User: The target is a bacterial bifunctional deaminase-reductase C-terminal domain-containing protein from Bacteroidales.

Target sequence: MAKIQLLAILSMDGCLADMKTEGRWWLRPDCHGISDIYNKATFELSPDYSMTTLIAEHEKQDDNTVYLIEATHQNADFINALLNMRIVDEIIIYTVPFIAGTGFFLFQKKLPISYWKLTEQKSMPGALRHIYRKVDVEDN

Starting minibinder: SNVRMKDVAKRLGFTQEEVVNLAEALQDVFVQPHGFDSELDSIVDKIRNAKDLDEALVYMDELQNFLEANQ

A model of the two together, with the target as the first chain:
Amino acid sequence: MAKIQLLAILSMDGCLADMKTEGRWWLRPDCHGISDIYNKATFELSPDYSMTTLIAEHEKQDDNTVYLIEATHQNADFINALLNMRIVDEIIIYTVPFIAGTGFFLFQKKLPISYWKLTEQKSMPGALRHIYRKVDVEDN
Amino acid sequence: SNVRMKDVAKRLGFTQEEVVNLAEALQDVFVQPHGFDSELDSIVDKIRNAKDLDEALVYMDELQNFLEANQ
């Protein structure tokens, strides 16, 4: 089965951090592992990608294929659909040290309850990285 | 591909409320680039007003047919 991986850079209170005007100065490309995440991805998802095609491709037996999407204001509805379909396999969260207050919350839509296993917890300069893997549910 | 969202939702144990939430999420994705569509809205309303999960999944299959035809 292919892996669908969600990358999010969030404030302490869970808001998208891409709104800060000096770019991603919270995360440096070469020292926070962002480049490595992108280099390991086979494909980058865009909101134009057919959801039904993606569901079919996710059902593939090839475990080496990685689809990556980074959360932004522009693709939030697409990410909400991916989460509601339960197709996201892994979430990578960088928490950066500010409180947005009235920012854009990533997990703001009605989402079903889902359970995740913490597979990495890493302190980095000025940030924390957590990696969560979806807990598999077997059906008959 | 012959993957059907109704079969995936049934296999994963979706409740009727979760099927409605998925349908509304898929509508939001469609509306962003295409705008409001009355046929899509009608299909989502059928899902909201379904009597049970099985009926909701029948209309979810109709939703998938719409999305594939209007890519």
């Amino acid at each position: 089965m292919a892996k669908i991986q969600l990358l999010a850079i969030l404030s302490m209170d869970g808001c998208l951090a891409d709104m800060k005007t000096e770019g991603r100065w919270w995360l440096r490309p070469d020292c926070h592992g962002i480049s490595d995440i992108y280099n390991k991805a086979t494909f980058e998802l865009s909101p134009d990608y057919s959801m039904t095609t993606l569901i079919a491709e996710h059902e593939k037996q090839d475990d080496n294929t990685v689809y990556l999407i980074e959360a932004t204001h522009q693709n939030a509805d697409f990410i909400n659909a991916l989460l509601n379909m339960r197709i996201v396999d892994e979430i990578i969260i960088y928490t950066v040290p500010f409180i947005a207050g009235t920012g854009f919350f990533l997990f703001q839509k009605k989402l079903p309850i889902s359970y995740w296993k913490l597979t990495e917890q890493k302190s980095m300069p000025g940030a924390l990285r957590h990696i969560y893997r979806k807990v598999d549910v077997e059906d008959n | 591909s012959n993957v059907r969202m109704k079969d995936v939702a049934k296999r994963l144990g979706f409740t009727q409320e979760e099927v409605v939430n998925l349908a509304e999420a898929l509508q939001d994705v469609f509306v962003q680039p295409h705008g409001f569509d009355s046929e899509l809205d009608s299909i989502v309303d059928k899902i909201r007003n379904a009597k049970d999960l099985d009926e909701a999944l029948v209309y979810m299959d109709e939703l998938q047919n719409f999305l594939e035809a209007n890519q």

Expert: All structures and outcomes here are computed predictions about the binding interface, not measurements.

User: Binder R11 forms a salt bridge with target E59 and touches D139, while binder L12 hydrogen-bonds through its backbone to target R86. Identify the impact of R11K and L12I, both in helix 1.

Expert: Predicted binding strength decreases sharply. K11 only grazes target E59, and I12 hardly reaches M85 and R86. Lysine keeps the charge, so arginine's reach may matter, though either swap could be responsible.

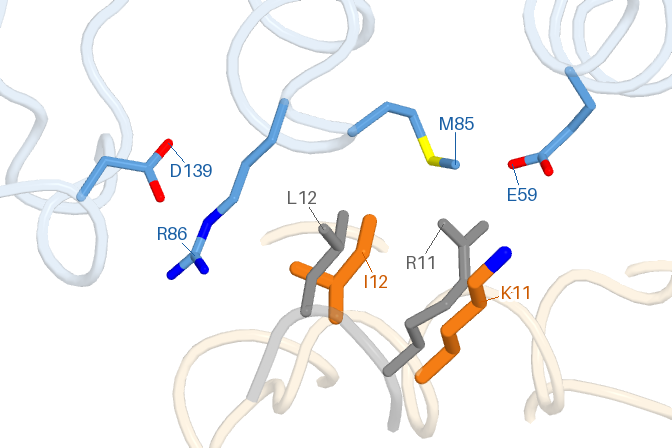
R11K and L12I near target E59, M85, R86 and D139, with old side chains gray, new ones orange and target residues blue. Each close-up shows one of several predicted models, with close polar atoms joined by dashes; the description keeps to bonds found in a majority of the models.

User: V29 in helix 2 rests on target D77 and F78, and E68 in helix 4 on target T52. What happens to affinity with V29M and E68N?

Expert: Modelled affinity falls steeply. M29 keeps its partners and adds target M51, but binder L26 loses M51, and N68 scarcely meets T52. The longer methionine may displace a useful neighbor.

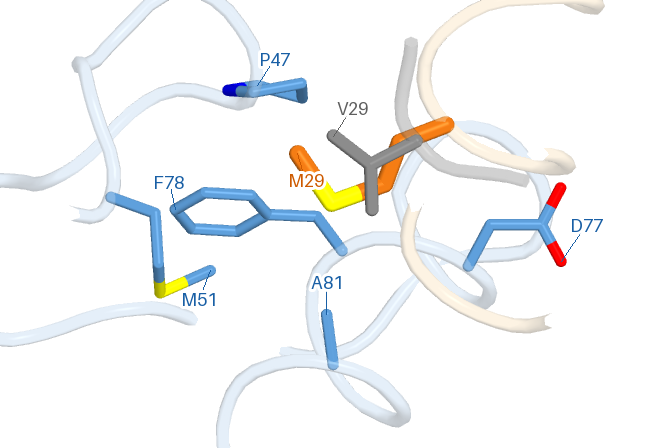
V29M near target P47, M51, D77, F78 and A81.

User: In helix 2, L22 lies against target N84 and M85, and L26 against target M51. What would you expect from L22W with L26V?

Expert: Probably much weaker binding. The mutant has no reliable predicted placement. Tryptophan may crowd one site while valine underfills the other.

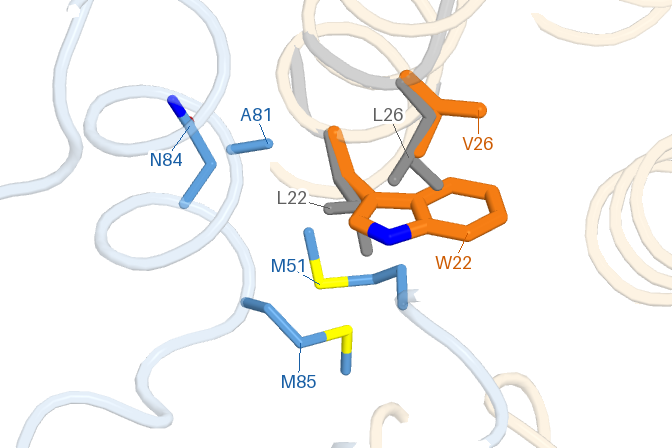
L22W and L26V overlaid on the parent's pose, with target M51, A81, N84 and M85.

User: Binder D28 sits against the like-charged target D77 and forms a salt bridge with K109; binder E68 touches target T52. Do D28E and E68P bring stronger binding than the parent sequence?

Expert: No, predicted binding weakens greatly. E28 stays beside D77 but loses the bridge that plausibly offsets their repulsion. P68 makes a backbone hydrogen bond to target S50, which binder N70 now touches, while binder A25 loses target N84. Proline may also distort helix 4.

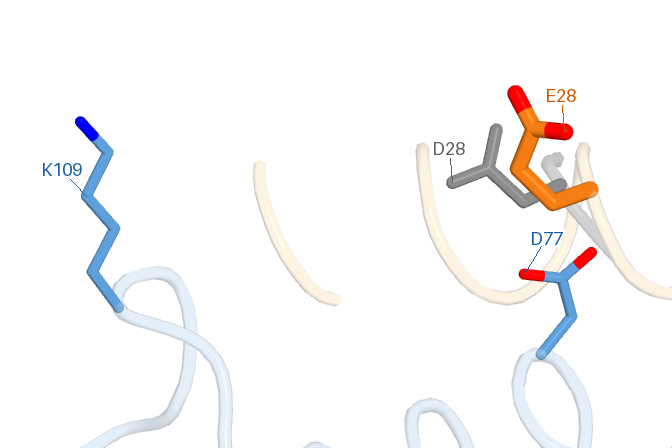
D28E near target D77 and K109.

User: Binder A25 nestles against target A81 and N84, and binder L26 against target M51. What's the effect of A25R with L26H?

Expert: Negative, and strongly so in the prediction. No dependable bound arrangement emerges. Arginine may be too large for alanine's space, and histidine too polar for a methionine contact.

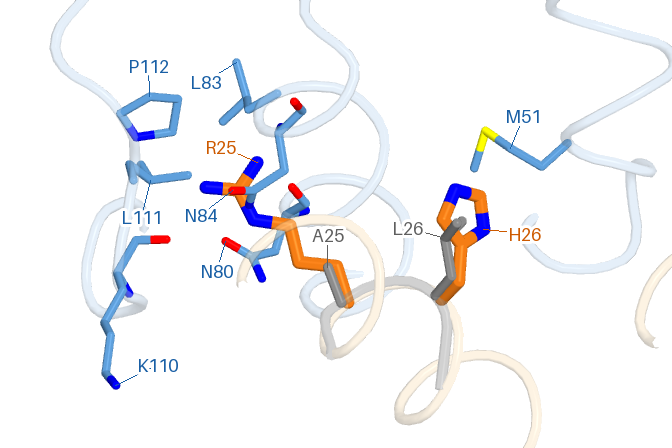
A25R and L26H overlaid on the parent's pose, with target M51, N80, N84 and K110.

User: Binder L12 has its backbone bond to target R86, and N21 in helix 2 just brushes target N84 and K110. If L12I and N21Y were the only differences from the parent sequence, would binding remain the same?

Expert: No, it is predicted to decrease greatly, and the new contacts are uncertain. Both mutants containing L12I fare badly, hinting that branching near the backbone suits this helix position poorly, but neither isolates it.

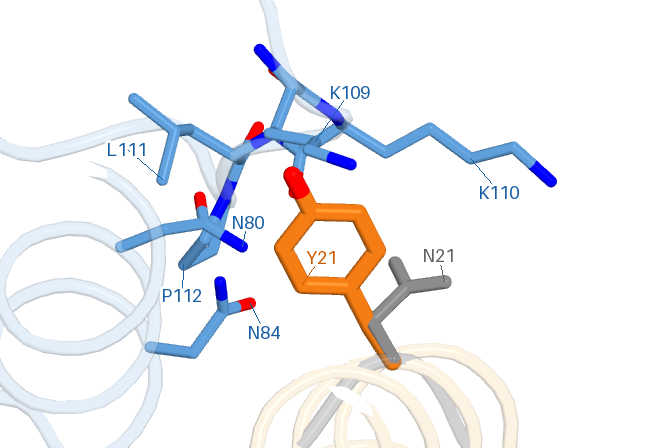
N21Y overlaid on the parent's pose, with target N80, N84, K109 and K110.

User: M5 in helix 1 touches target I55 and M85, and binder V29 touches target D77 and F78. Identify the impact of M5L with V29A.

Expert: Computed binding strength is essentially unaffected, so the starting design remains the parent sequence. L5 keeps only M85, and A29 skims target P47, D77, F78 and A81. New contacts may compensate: binder Q32 meets target N75 and D77, and binder P33 meets target D48.

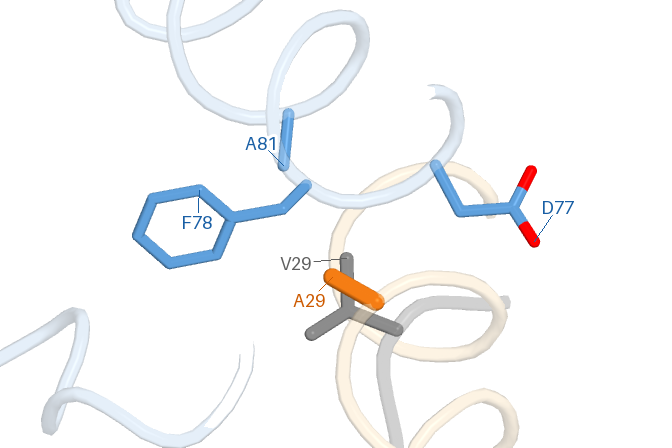
V29A near target D77, F78 and A81.

User: Binder R11 pairs with target E59, and Q32 in helix 2 hydrogen-bonds to the backbone of target Q74. What happens to affinity with R11E and Q32I?

Expert: Predicted affinity falls a long way, with no trustworthy placement. Glutamate would likely repel E59, and isoleucine's side chain cannot form a hydrogen bond.

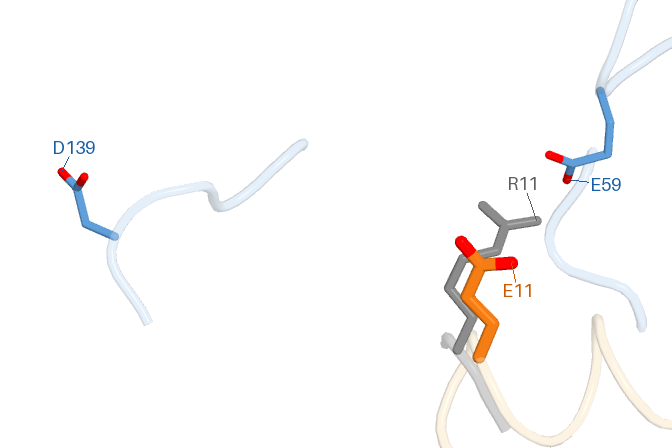
R11E near target E59 and D139.

User: F14, in the loop after helix 1, lies on target M85 and R86, and binder L26 on target M51. What would you expect F14E and L26F to do, if anything?

Expert: Probably weaken binding severely. The predicted complex is uncertain. Glutamate puts a charge where a ring covers methionine, and phenylalanine may be too bulky at position 26.

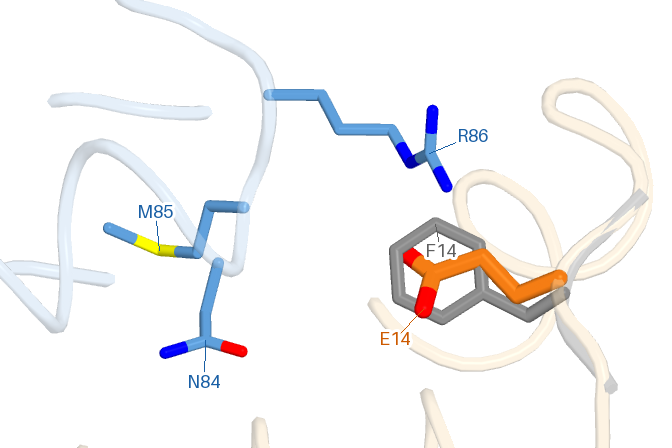
F14E near target N84, M85 and R86.

User: Binder F14 and L22 share target M85, also touching R86 and N84 respectively. Do F14D and L22I give stronger binding than the parent sequence?

Expert: No, modelled binding weakens markedly, and contacts cannot be assigned with confidence. Any attraction between aspartate and R86 may be too little to replace the ring, and isoleucine reshapes the neighboring packing.

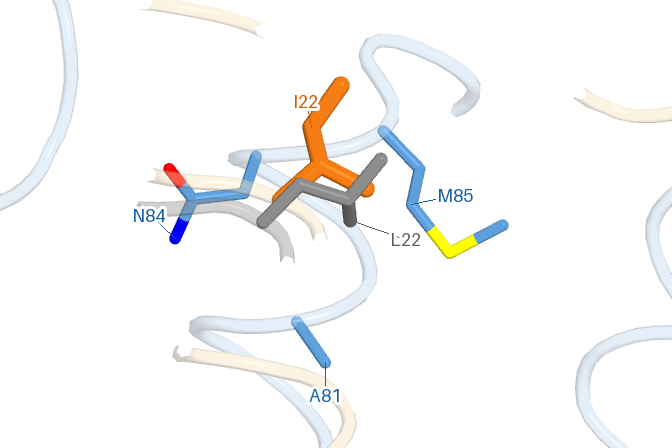
L22I near target A81, N84 and M85.

User: Binder F14 covers target M85 and R86, while binder N21 lightly meets target N84 and K110. In brief, what's the effect of F14E with N21K?

Expert: Strongly negative, by prediction. The mutant finds no clear position. Losing the ring is again a plausible cause, and K21 may also repel target K110.

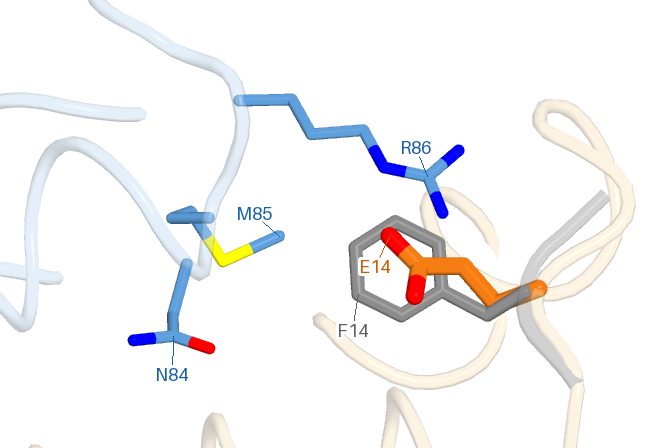
F14E overlaid on the parent's pose, with target N84, M85 and R86.

User: E18 in helix 2 touches target P112 and forms a salt bridge with R86, on which binder F14 rests. With only F14H and E18Y changed, would binding remain the same?

Expert: No, a large decrease is predicted, without a reliable structure. Tyrosine cannot supply the negative charge and histidine is more polar than phenylalanine, so both contacts with R86 may suffer.

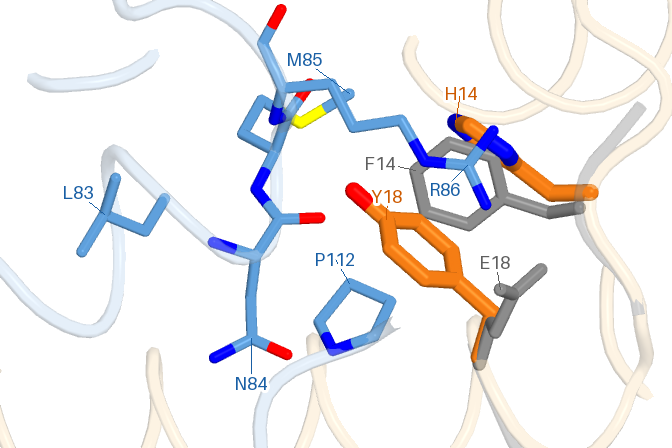
F14H and E18Y overlaid on the parent's pose, with target N84, M85, R86 and P112.

User: Binder L12 bonds to target R86, and binder L22 presses on target N84 and M85. Identify the impact of L12M with L22M.

Expert: Predicted binding strength decreases drastically. The placement is doubtful, so contacts don't explain this. Both swaps stay hydrophobic, suggesting that shape matters at one or both sites.

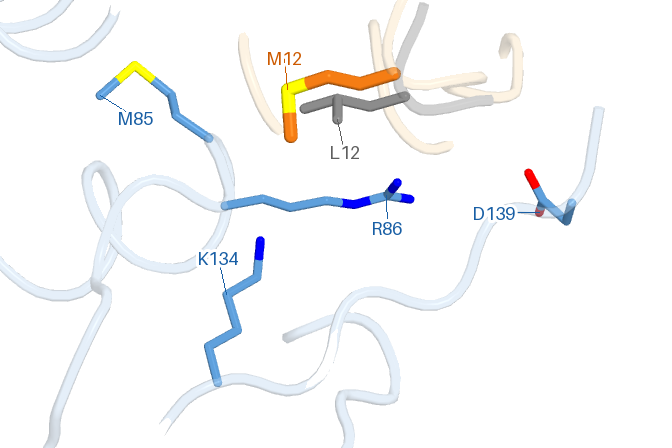
L12M near target M85, R86, K134 and D139.

User: Binder L12 and F14 both meet target R86, and F14 also covers M85. What happens to affinity with L12V and F14L?

Expert: Computed affinity falls heavily, leaving no convincing pose. Valine branches near the backbone as isoleucine does, and leucine may be a poor substitute for a flat ring.

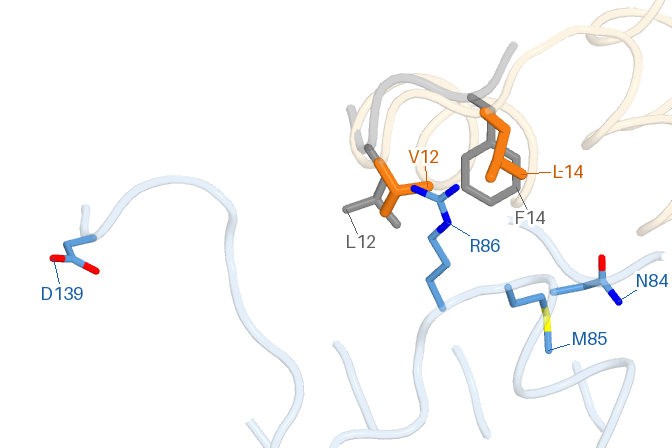
L12V and F14L near target N84, M85, R86 and D139.

User: Neither P33 in helix 2 nor R48 in helix 3 touches the target consistently. What would you expect from P33K with R48Q?

Expert: Probably stronger binding, and on that prediction this mutant becomes the parent sequence. K33 just brushes target D48, and Q48 has no lasting contact, so contacts explain little. Removing proline may steady the helix, and lysine may attract D48, but neither swap is tested alone.

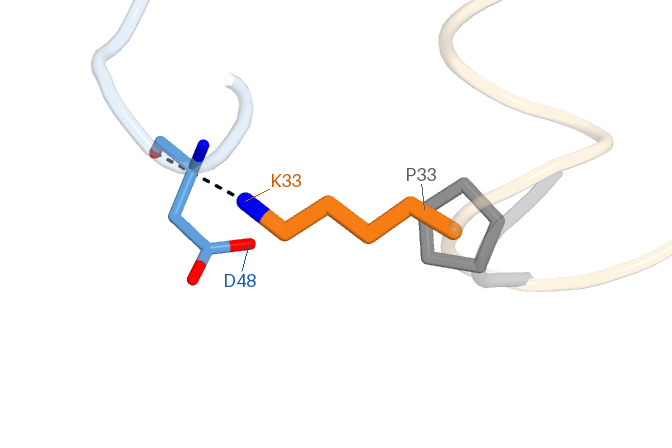
P33K near target D48.

User: In this parent sequence, M5 touches target I55, and L12 keeps its backbone bond to target R86. Do M5I and L12K bring stronger binding?

Expert: Yes, stronger binding is predicted, and both swaps join the parent sequence. I5 touches target I55 and M85, while K12 preserves the backbone bond. Binder F14 gains target N84, and binder Q71 hydrogen-bonds to target T52. Fuller packing around M85 may help, though the credit belongs to the pair.

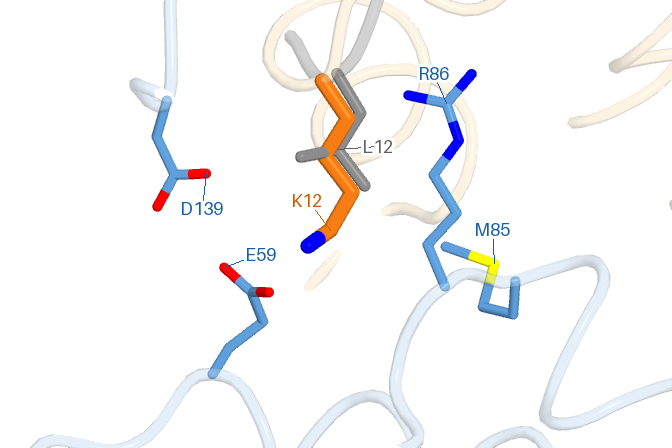
L12K near target E59, M85, R86 and D139.

User: V3, in the binder's opening loop, touches target A56 and E59. Binder K33 now rests on target D48 and hydrogen-bonds to its backbone. Briefly, what's the effect of V3E with K33R?

Expert: Very negative in the prediction. E3 sits near E59, a likely repulsion, and R33 touches D48 without the hydrogen bond. Binder I5, V8 and Q71 lose their links to target I55, E59 and T52 respectively, although binder N21 gains a hydrogen bond to the backbone of target K110.

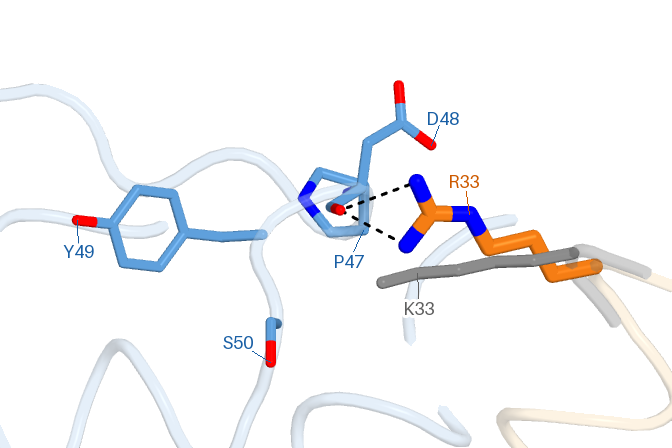
K33R near target P47, D48, Y49 and S50.

User: Binder E18 pairs with target R86 and touches P112; binder E68 touches target T52. If E18K and E68D were the only changes, would binding remain the same?

Expert: No, it is expected to decrease sharply, and the binder's position is unresolved. Lysine would probably repel R86, while the shorter aspartate may fall short of T52.

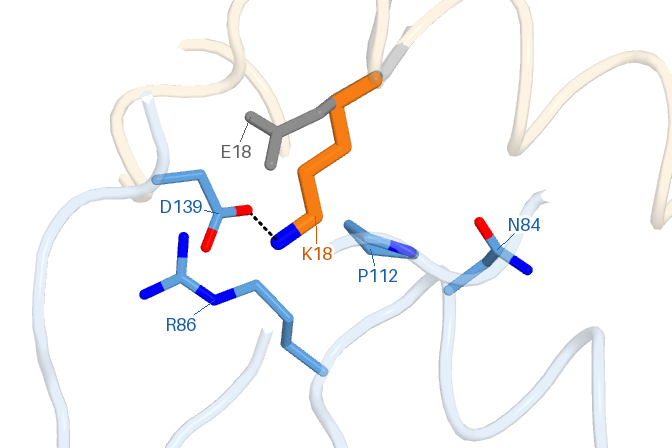
E18K near target N84, R86, P112 and D139.

User: Binder A25 fits against target A81 and N84, and binder E68 against target T52. What happens to affinity with A25Q and E68H?

Expert: Predicted affinity falls far, with no dependable contacts to inspect. Like arginine, glutamine may overfill position 25, though E68H could also contribute.

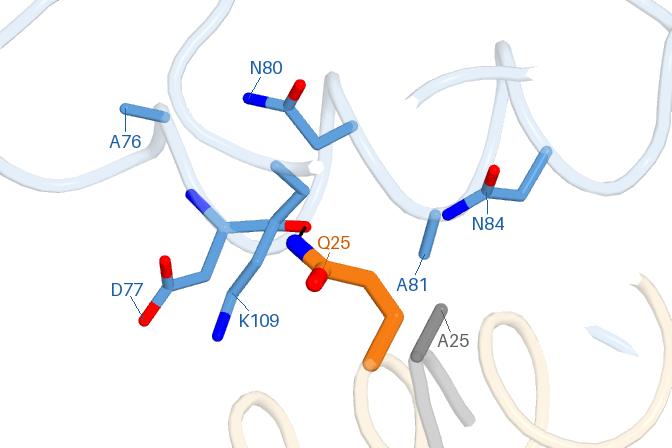
A25Q near target D77, N80, A81 and N84.

User: Which design comes out best, and what does this target want from a binder?

Expert: The best carries M5I, L12K, P33K and R48Q, and its predicted binding is far better than the start's, with a confidently modelled interface.

Final sequence: SNVRIKDVAKRKGFTQEEVVNLAEALQDVFVQKHGFDSELDSIVDKIQNAKDLDEALVYMDELQNFLEANQ

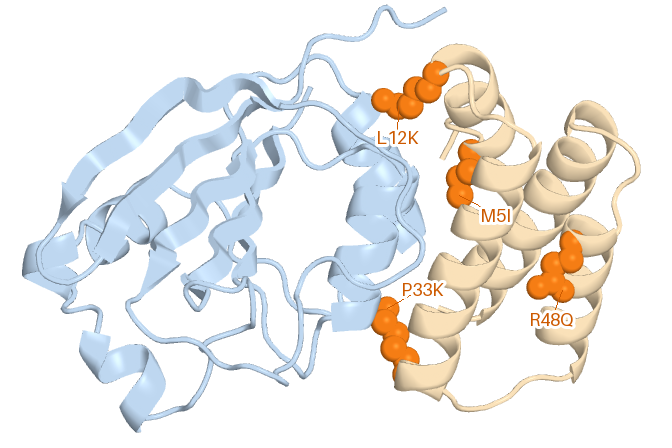
The final complex, with the target pale blue, the binder pale orange and side chains that differ from the start as orange spheres.

The predictions favor hydrophobic cover of target M85 by binder I5, V8, F14 and L22, ideally with phenylalanine at 14 and leucine at 22. Along helix 2, they favor a small A25 against target A81 and N84, leucine at 26 against target M51, and a compact residue at 29 beside target F78.

Around that core, they favor complementary charges: binder R11 with target E59, binder E18 with target R86, and binder K33 near target D48. Position 12 bonds through its backbone and accepts lysine. Binder Q32 hydrogen-bonds to target Q74, while binder L67, E68 and Q71 gather around target T52.

They disfavor charge reversals at 11 or 18, an acid at 3, replacing F14, enlarging A25, and isoleucine or valine at 12. Every mutant altering binder L22, L26 or E68 also fares far worse. Because all swaps come in pairs, each single-position preference remains an inference.